# Side-chain changes in a minibinder for a Paenibacillus LytTR-type protein

The starting design was a 63-residue helical minibinder for which the model found no reliable position on its target, an HTH LytTR-type domain-containing protein from Paenibacillus. Nothing was tested in the lab, so all structures and binding effects here are predictions.

Target sequence: MHLYTIDTLTVSKDELGTLGLVSVKVQDIIIIKSLSEKKRIIIHTLTDVYYTMGTLVYWETALNSSGYNFLVLDRSEMINQDKVILLNPKTGDAYFERIVNKQSKKCGVAYHRVKDFVEFMLKYNPEIQLM

Starting binder: MSGLSEAELETLIRMLRRAMFLIDRAKRKADASDDERRAELDRRMDSVSRELSTARRMLKAAQ

Modelled complex:
Amino acid sequence: MHLYTIDTLTVSKDELGTLGLVSVKVQDIIIIKSLSEKKRIIIHTLTDVYYTMGTLVYWETALNSSGYNFLVLDRSEMINQDKVILLNPKTGDAYFERIVNKQSKKCGVAYHRVKDFVEFMLKYNPEIQLM
Amino acid sequence: MSGLSEAELETLIRMLRRAMFLIDRAKRKADASDDERRAELDRRMDSVSRELSTARRMLKAAQ
Repeated sequence: MHLYTIDTLTVSKDELGTLGLVSVKVQDIIIIKSLSEKKRIIIHTLTDVYYTMGTLVYWETALNSSGYNFLVLDRSEMINQDKVILLNPKTGDAYFERIVNKQSKKCGVAYHRVKDFVEFMLKYNPEIQLM
Repeated sequence: MSGLSEAELETLIRMLRRAMFLIDRAKRKADASDDERRAELDRRMDSVSRELSTARRMLKAAQ
């Protein structure tokens, strides 16, 4: 049974859309950030960045109503929870690839939430590696 | 003998992950002083987590 109502988003490669629109698979999205004052959304895959308009609340609702599990970490960031591969239990940083370096994309929670976040992530996916 | 197909197991796993997501969301919305509600959500999370582990093992065996 297919649980997702959509597979792709139509987004831009630049903030102003001057390069036109491209199609991005939702399953390739790892992090979504909000610039709330500009109503701008930044979409990250492992290797690329894309842009669209709106708010984090709108996109959280829309994507999660479409069958995905995007987890809000704070007012400006959410992650595709199913794409987390590596987790630092001390800092709470989540990574989306097995071999990380200084350029690897990561996302995390405020320090006081780290313990609860790590516990939840491990219950959600016990296959996540701990750093 | 009843066994779930690979497709049925994949659906079950997705449903269980969704349940965990929703339980966590409910726990974060619950009043911090409402110990009974928070404890109940913890129990439900543990139950779903066990079922998810079982379903994952069954899927791996079916592949």

Each trial changed the binder and was compared with the reference, meaning the best design up to that point.

## 1. Arg17Lys, Met20Leu and Phe21Leu

The model suggested that Arg17Lys, Met20Leu and Phe21Leu, all in the binder's first helix, together loosened binding. They preserved positive charge at 17 and hydrophobic character at 20 and 21. Neither design docked convincingly, so no contacts could explain the drop, and the start remained the reference.

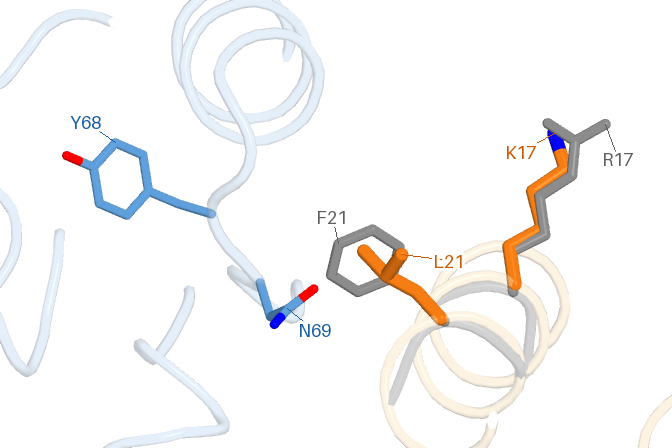
Phe21Leu and Arg17Lys near target Tyr68 and Asn69, with the old binder overlaid on the new pose, old side chains gray, new ones orange and target residues blue. Dashes in these pictures mark polar contacts in a single prediction; a bond that most other predictions lack is treated as absent in the text.

## 2. Arg17Lys

Arg17Lys alone was predicted to make the binder less potent. Lysine keeps the charge but offers fewer hydrogen-bond donors. With the pose still uncertain, the loss could not be traced to a contact, and arginine stayed.

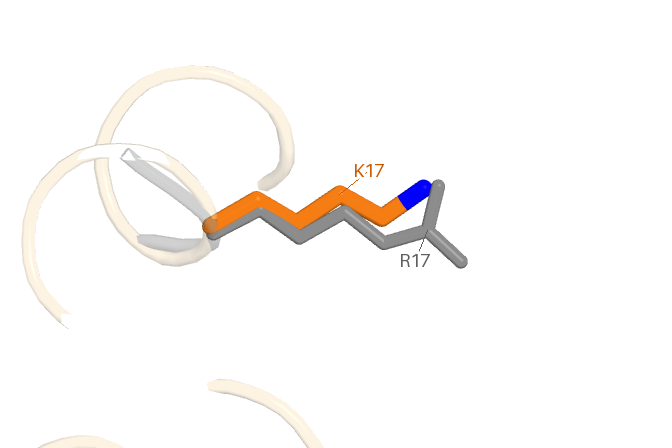
Arg17Lys, with the old binder overlaid on the new pose and no target residue near enough to draw.

## 3. Arg25Gln

In this model, Arg25Gln left the binder about as good at binding as before. Removing this charge from the first helix did not settle the pose, and the substitution was dropped.

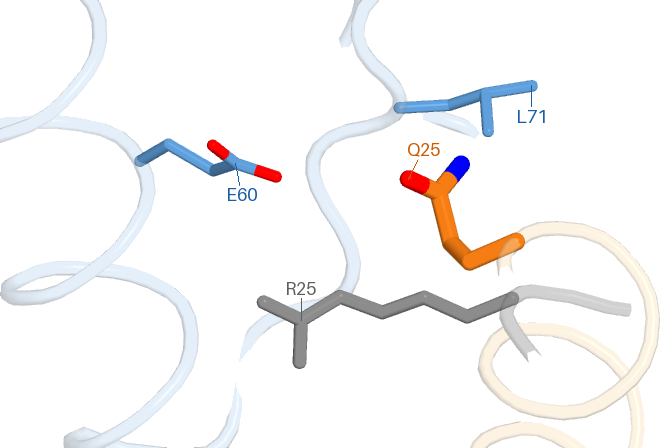
Arg25Gln with target Glu60 and Leu71.

## 4. Ser49Ala

The predicted effect of Ser49Ala, in the second helix, was binding comparable to the reference. Alanine generally suits helices better than serine, but the binder still had no defined seat, so the reference was unchanged.

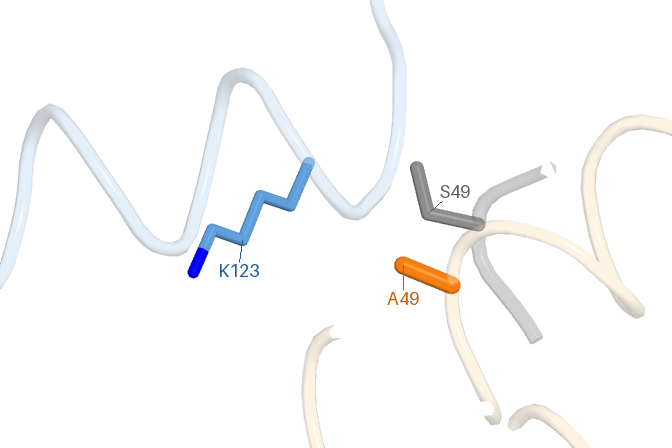
Ser49Ala with target Lys123.

## 5. Phe21Leu, Asp24Phe and Arg28Met

Phe21Leu, Asp24Phe and Arg28Met together seemed to leave predicted affinity far higher, and this design became the reference.

The binder now had a definite pose. Its Leu21 rested against target Asn69, Leu71 and Gln81. Its Phe24 lay between the target's strand residue Leu71 and helical residues Asp116, Phe117 and Phe120. Its Met28 touched target Leu73 and Arg113, with a backbone hydrogen bond to the latter.

These positions share one face of the first helix. Replacing two charged residues there probably created a nonpolar stripe suited to this largely hydrophobic patch, though no single substitution could be credited.

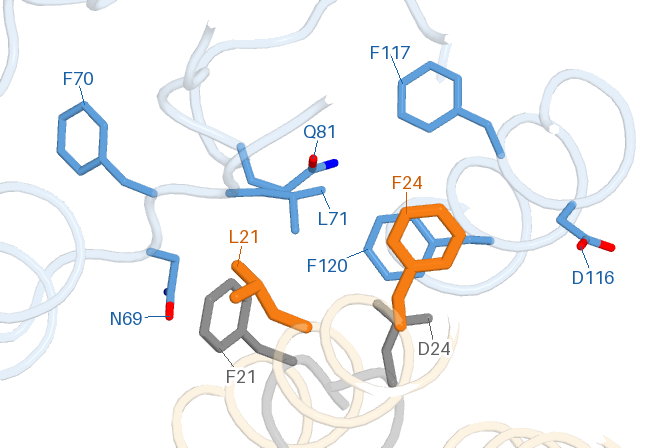
Phe21Leu and Asp24Phe with target Asn69, Phe70, Leu71, Gln81, Asp116, Phe117 and Phe120.

## 6. Arg17Asp

The modeling suggested that Arg17Asp loosened binding greatly. Binder Arg17 had formed a salt bridge with target Asp82 and leaned on target Tyr124. With aspartate, the pose became uncertain again, plausibly because a negative charge now faced Asp82. Arginine was retained.

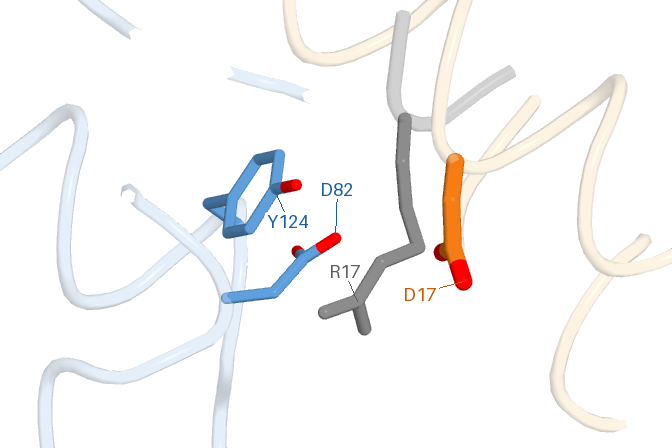
Arg17Asp overlaid on the earlier pose, with target Asp82 and Tyr124.

## 7. Arg14Thr, Arg18Asn and Met28Asp

Arg14Thr, Arg18Asn and Met28Asp were predicted to render the binder far less potent, and were discarded.

Binder Arg14 had only grazed the target, and threonine made no lasting contact. Binder Arg18 had hydrogen-bonded to target Asn69 and the backbone of Asn64 and Tyr68, whereas the shorter asparagine scarcely reached Asn69. Binder Asp28 gained a salt bridge to target Arg113 but gave up methionine's contact with Leu73. The binder's Leu21 and Arg25 also lost packing. The new charge pair apparently could not cover these losses, whose individual costs were not separated.

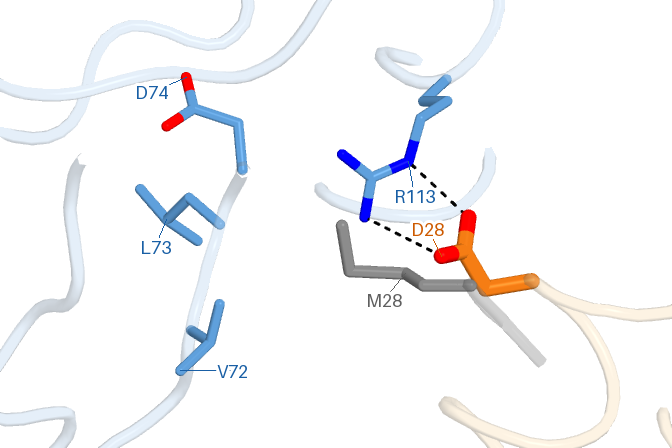
Met28Asp with target Val72, Leu73, Asp74 and Arg113.

## 8. Arg14Leu

In this model, Arg14Leu left the binder worse at binding, so it was not kept. Arginine had brushed target His2 and Leu3, while leucine settled against His2. That added packing did not account for the decline.

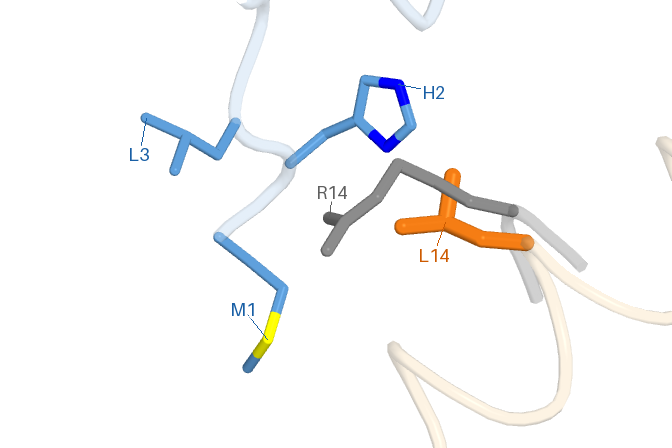
Arg14Leu with target Met1, His2 and Leu3.

## 9. Met20Lys, Arg25Pro and Met28Phe

The computed effect of Met20Lys, Arg25Pro and Met28Phe was much weaker binding, and the reference stood.

Binder Met20 had lain against target Lys123 and Tyr124, Arg25 had paired with target Glu60, and Met28 had covered target Leu73. The variant had no dependable pose. Proline within a helix is an obvious suspect, but lysine near target Lys123 or a rigid ring at 28 could also have contributed.

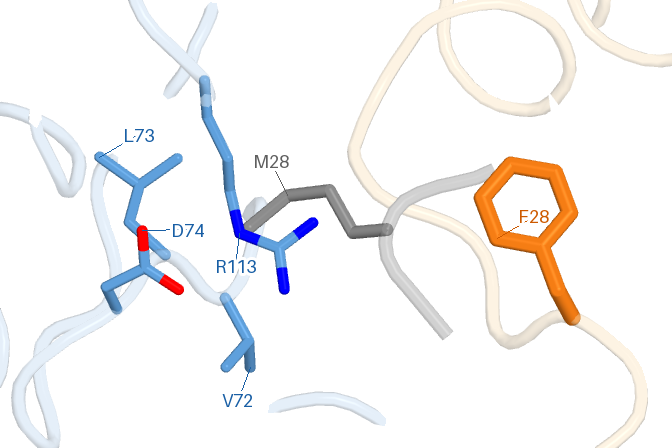
Met28Phe overlaid on the earlier pose, with target Val72, Leu73, Asp74 and Arg113.

## 10. Leu21Asp

Leu21Asp seemed to leave predicted affinity far lower and was rejected. Aspartate still touched target Leu71 and hydrogen-bonded to Gln81, but lost leucine's contact with Asn69. Binder Arg18 also let go of target Tyr68 and Asn69. New contacts from binder Glu10 and Lys27 did not compensate, probably because burying a carboxylate beside the hydrophobic patch is costly.

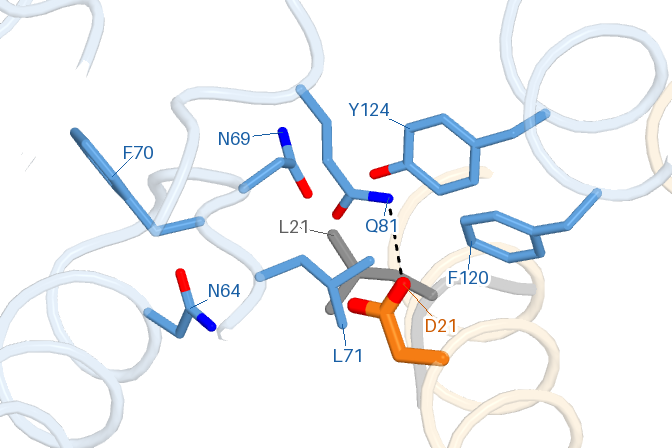
Leu21Asp with target Asn64, Asn69, Phe70, Leu71, Gln81, Phe120 and Tyr124.

## 11. Met20Gly, Leu21Val and Phe24Tyr

The modeled complex suggested that Met20Gly, Leu21Val and Phe24Tyr sharply loosened binding, and none was carried forward.

Binder Gly20 hardly met the target, Val21 reached only target Leu71, and Tyr24 kept the ring's hydrophobic neighbors but lost target Asp116. Binder Arg18 again released target Tyr68 and Asn69. Smaller side chains probably left the interface underfilled, and glycine also destabilizes helices. The tyrosine's own effect could not be isolated.

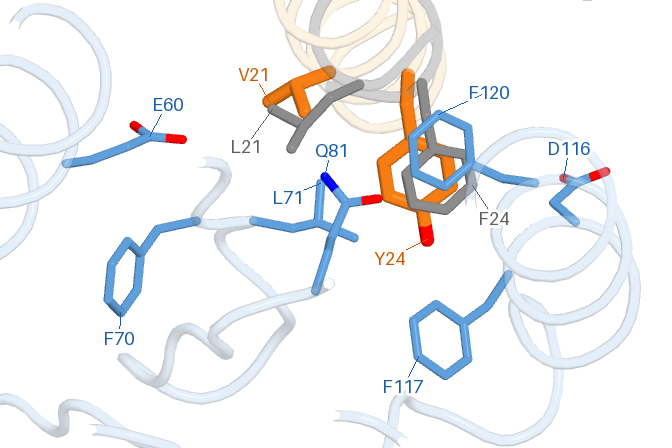
Phe24Tyr and Leu21Val with target Glu60, Phe70, Leu71, Gln81, Asp116, Phe117 and Phe120.

## 12. Arg17Tyr

Arg17Tyr was predicted to make the binder far less potent, so arginine stayed. The ring lay against target Asn69 and Tyr124, but the salt bridge to Asp82 disappeared. Binder Arg18 and Leu21 both lost Asn69, suggesting that the bulky, neutral ring disturbed their hold on that target loop.

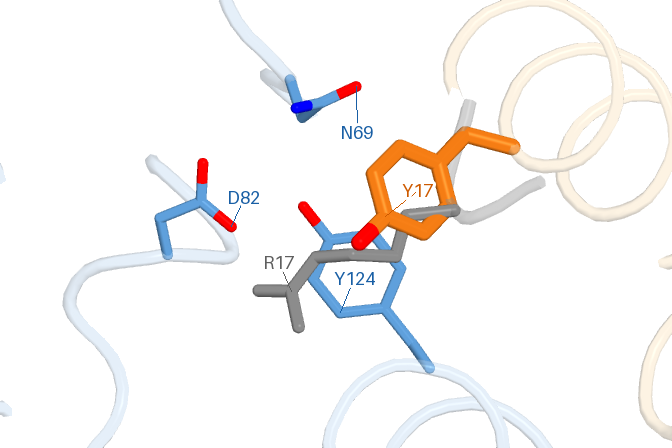
Arg17Tyr with target Asn69, Asp82 and Tyr124.

## 13. Arg25Ser

In this model, Arg25Ser left the binder better at binding, making it the new reference.

Arginine had formed a salt bridge with target Glu60 and covered Leu71 and Val72, while serine only skimmed Glu60 and Leu71. However, binder Lys29 took over the Glu60 pairing and binder Met20 reached target Phe120. Meanwhile, binder Leu21 left target Leu71 and binder Met45 eased away from Phe120. The smaller residue may have let the helix reseat more comfortably, though these mixed changes did not clearly explain the gain.

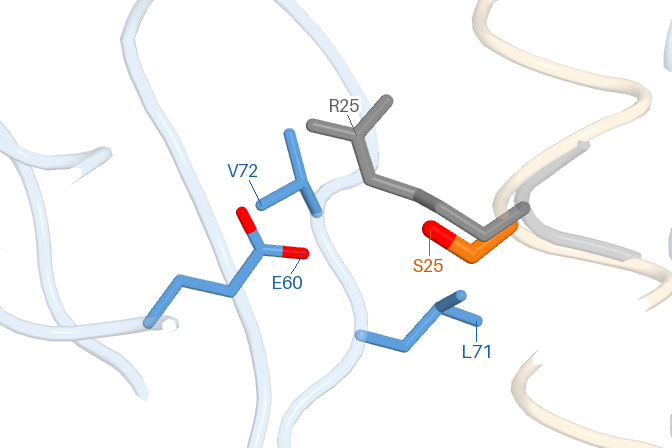
Arg25Ser with target Glu60, Leu71 and Val72.

## 14. Met45Phe

The predicted effect of Met45Phe was improved binding, and it joined the reference.

From the binder's second helix, methionine had made only glancing contact with target Phe120. Phenylalanine lay against Glu119, Phe120 and Lys123, while binder Leu21 gained target Phe120 and binder Lys29 gained target Val72.

There were costs. Binder Arg38 lost its salt bridge to target Asp116, and binder Asp46 lost its pairing with target Lys123 and sat near the like-charged Glu119. Fuller packing around Phe120 apparently outweighed them.

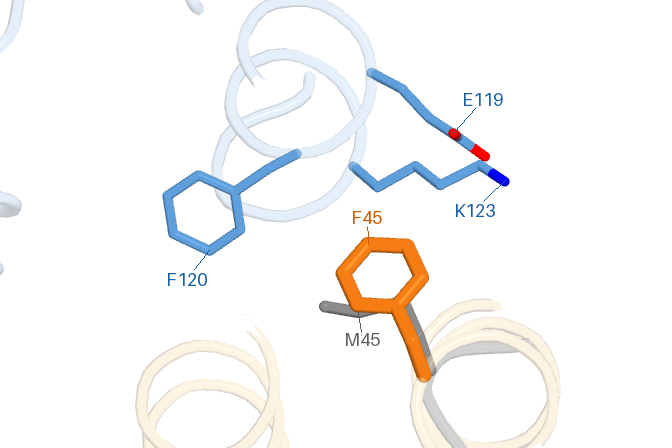
Met45Phe with target Glu119, Phe120 and Lys123.

## 15. Arg56Phe

Arg56Phe seemed to leave predicted affinity much lower and was not adopted. From the second helix, arginine had hydrogen-bonded to the backbone of target Lys123 and Tyr124, at the end of a target helix. Phenylalanine kept the contact with target Pro126 but could not donate those bonds.

Binder Arg17 also lost target Asp82, and binder Met20 and Leu21 lost Phe120, suggesting that Arg56 helped position the whole binder.

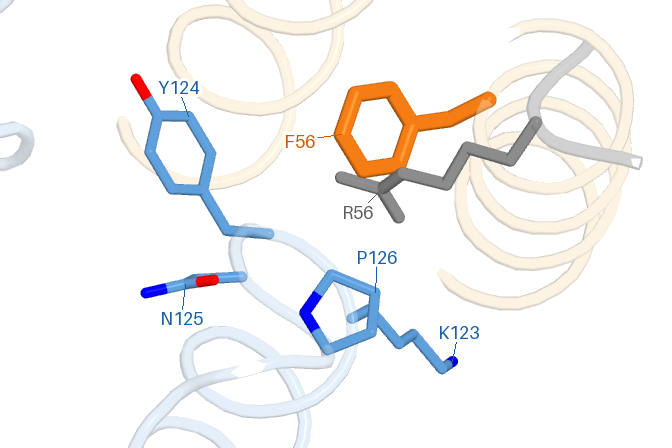
Arg56Phe with target Lys123, Tyr124, Asn125 and Pro126.

## 16. Phe24Trp

The modeled complex suggested that Phe24Trp loosened binding, so phenylalanine stayed. Tryptophan kept the same target neighbors and added a hydrogen bond to the backbone of Val72. However, binder Met28 lost its backbone hydrogen bond with target Arg113, and binder Lys29 lost target Glu60 and Val72. The larger ring may have nudged that end of the helix away.

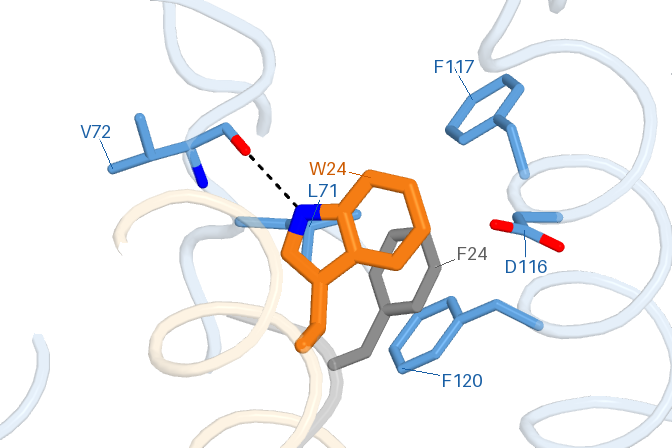
Phe24Trp with target Leu71, Val72, Asp116, Phe117 and Phe120.

## 17. Arg17Lys

Arg17Lys, now in a docked binder, was predicted to leave potency about equal, and the reference was kept.

Lysine still leaned on target Tyr124 but lost the bond to its backbone and the salt bridge to Asp82. Given the results with aspartate and tyrosine, a long, positive side chain may have mattered more here than those exact bonds. The same substitution had lowered predicted binding in the starting design, so its effect depended on context.

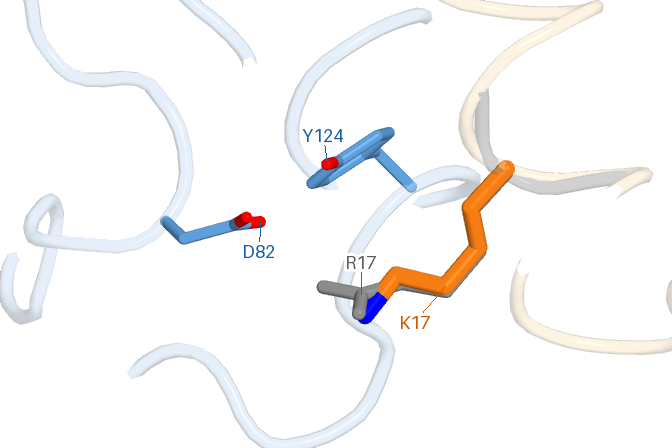
Arg17Lys with target Asp82 and Tyr124.

## The final design

The best design was the reference from trial 14, carrying Phe21Leu, Asp24Phe, Arg25Ser, Arg28Met and Met45Phe. It had a confidently modeled interface and was predicted to bind far better than the start.

Final binder: MSGLSEAELETLIRMLRRAMLLIFSAKMKADASDDERRAELDRRFDSVSRELSTARRMLKAAQ

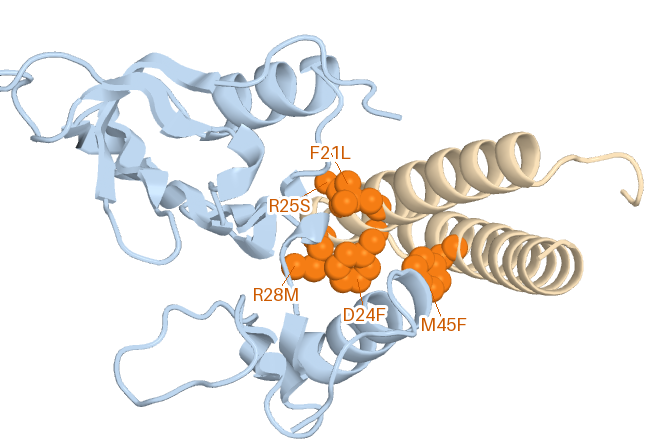
The final complex, with the target pale blue, the binder pale orange and side chains that differ from the start as orange spheres.

## What this target wants

The predictions favored a hydrophobic helix face over target Leu71, Leu73, Phe117, Phe120 and Tyr124. Binder Met20, Leu21, Phe24 and Met28 supplied it, with Phe45 adding packing from the second helix.

Around that core, they favored long, positive side chains on the binder: arginine or lysine at 17 near target Asp82, Arg18 at the Asn69 loop, and Arg56 at the backbone of Lys123 and Tyr124. Binder Lys27 and Lys29 paired with target Asp116 and Glu60, though neither was varied. Serine was preferred to arginine at 25, and arginine to leucine at 14.

The predictions argued against aspartate at 17 or 21, tyrosine at 17, phenylalanine at 56 and tryptophan at 24. Glycine and proline in the first helix also looked risky, although both were tried only in combinations. A new contact was often a poor trade when neighboring binder residues lost theirs.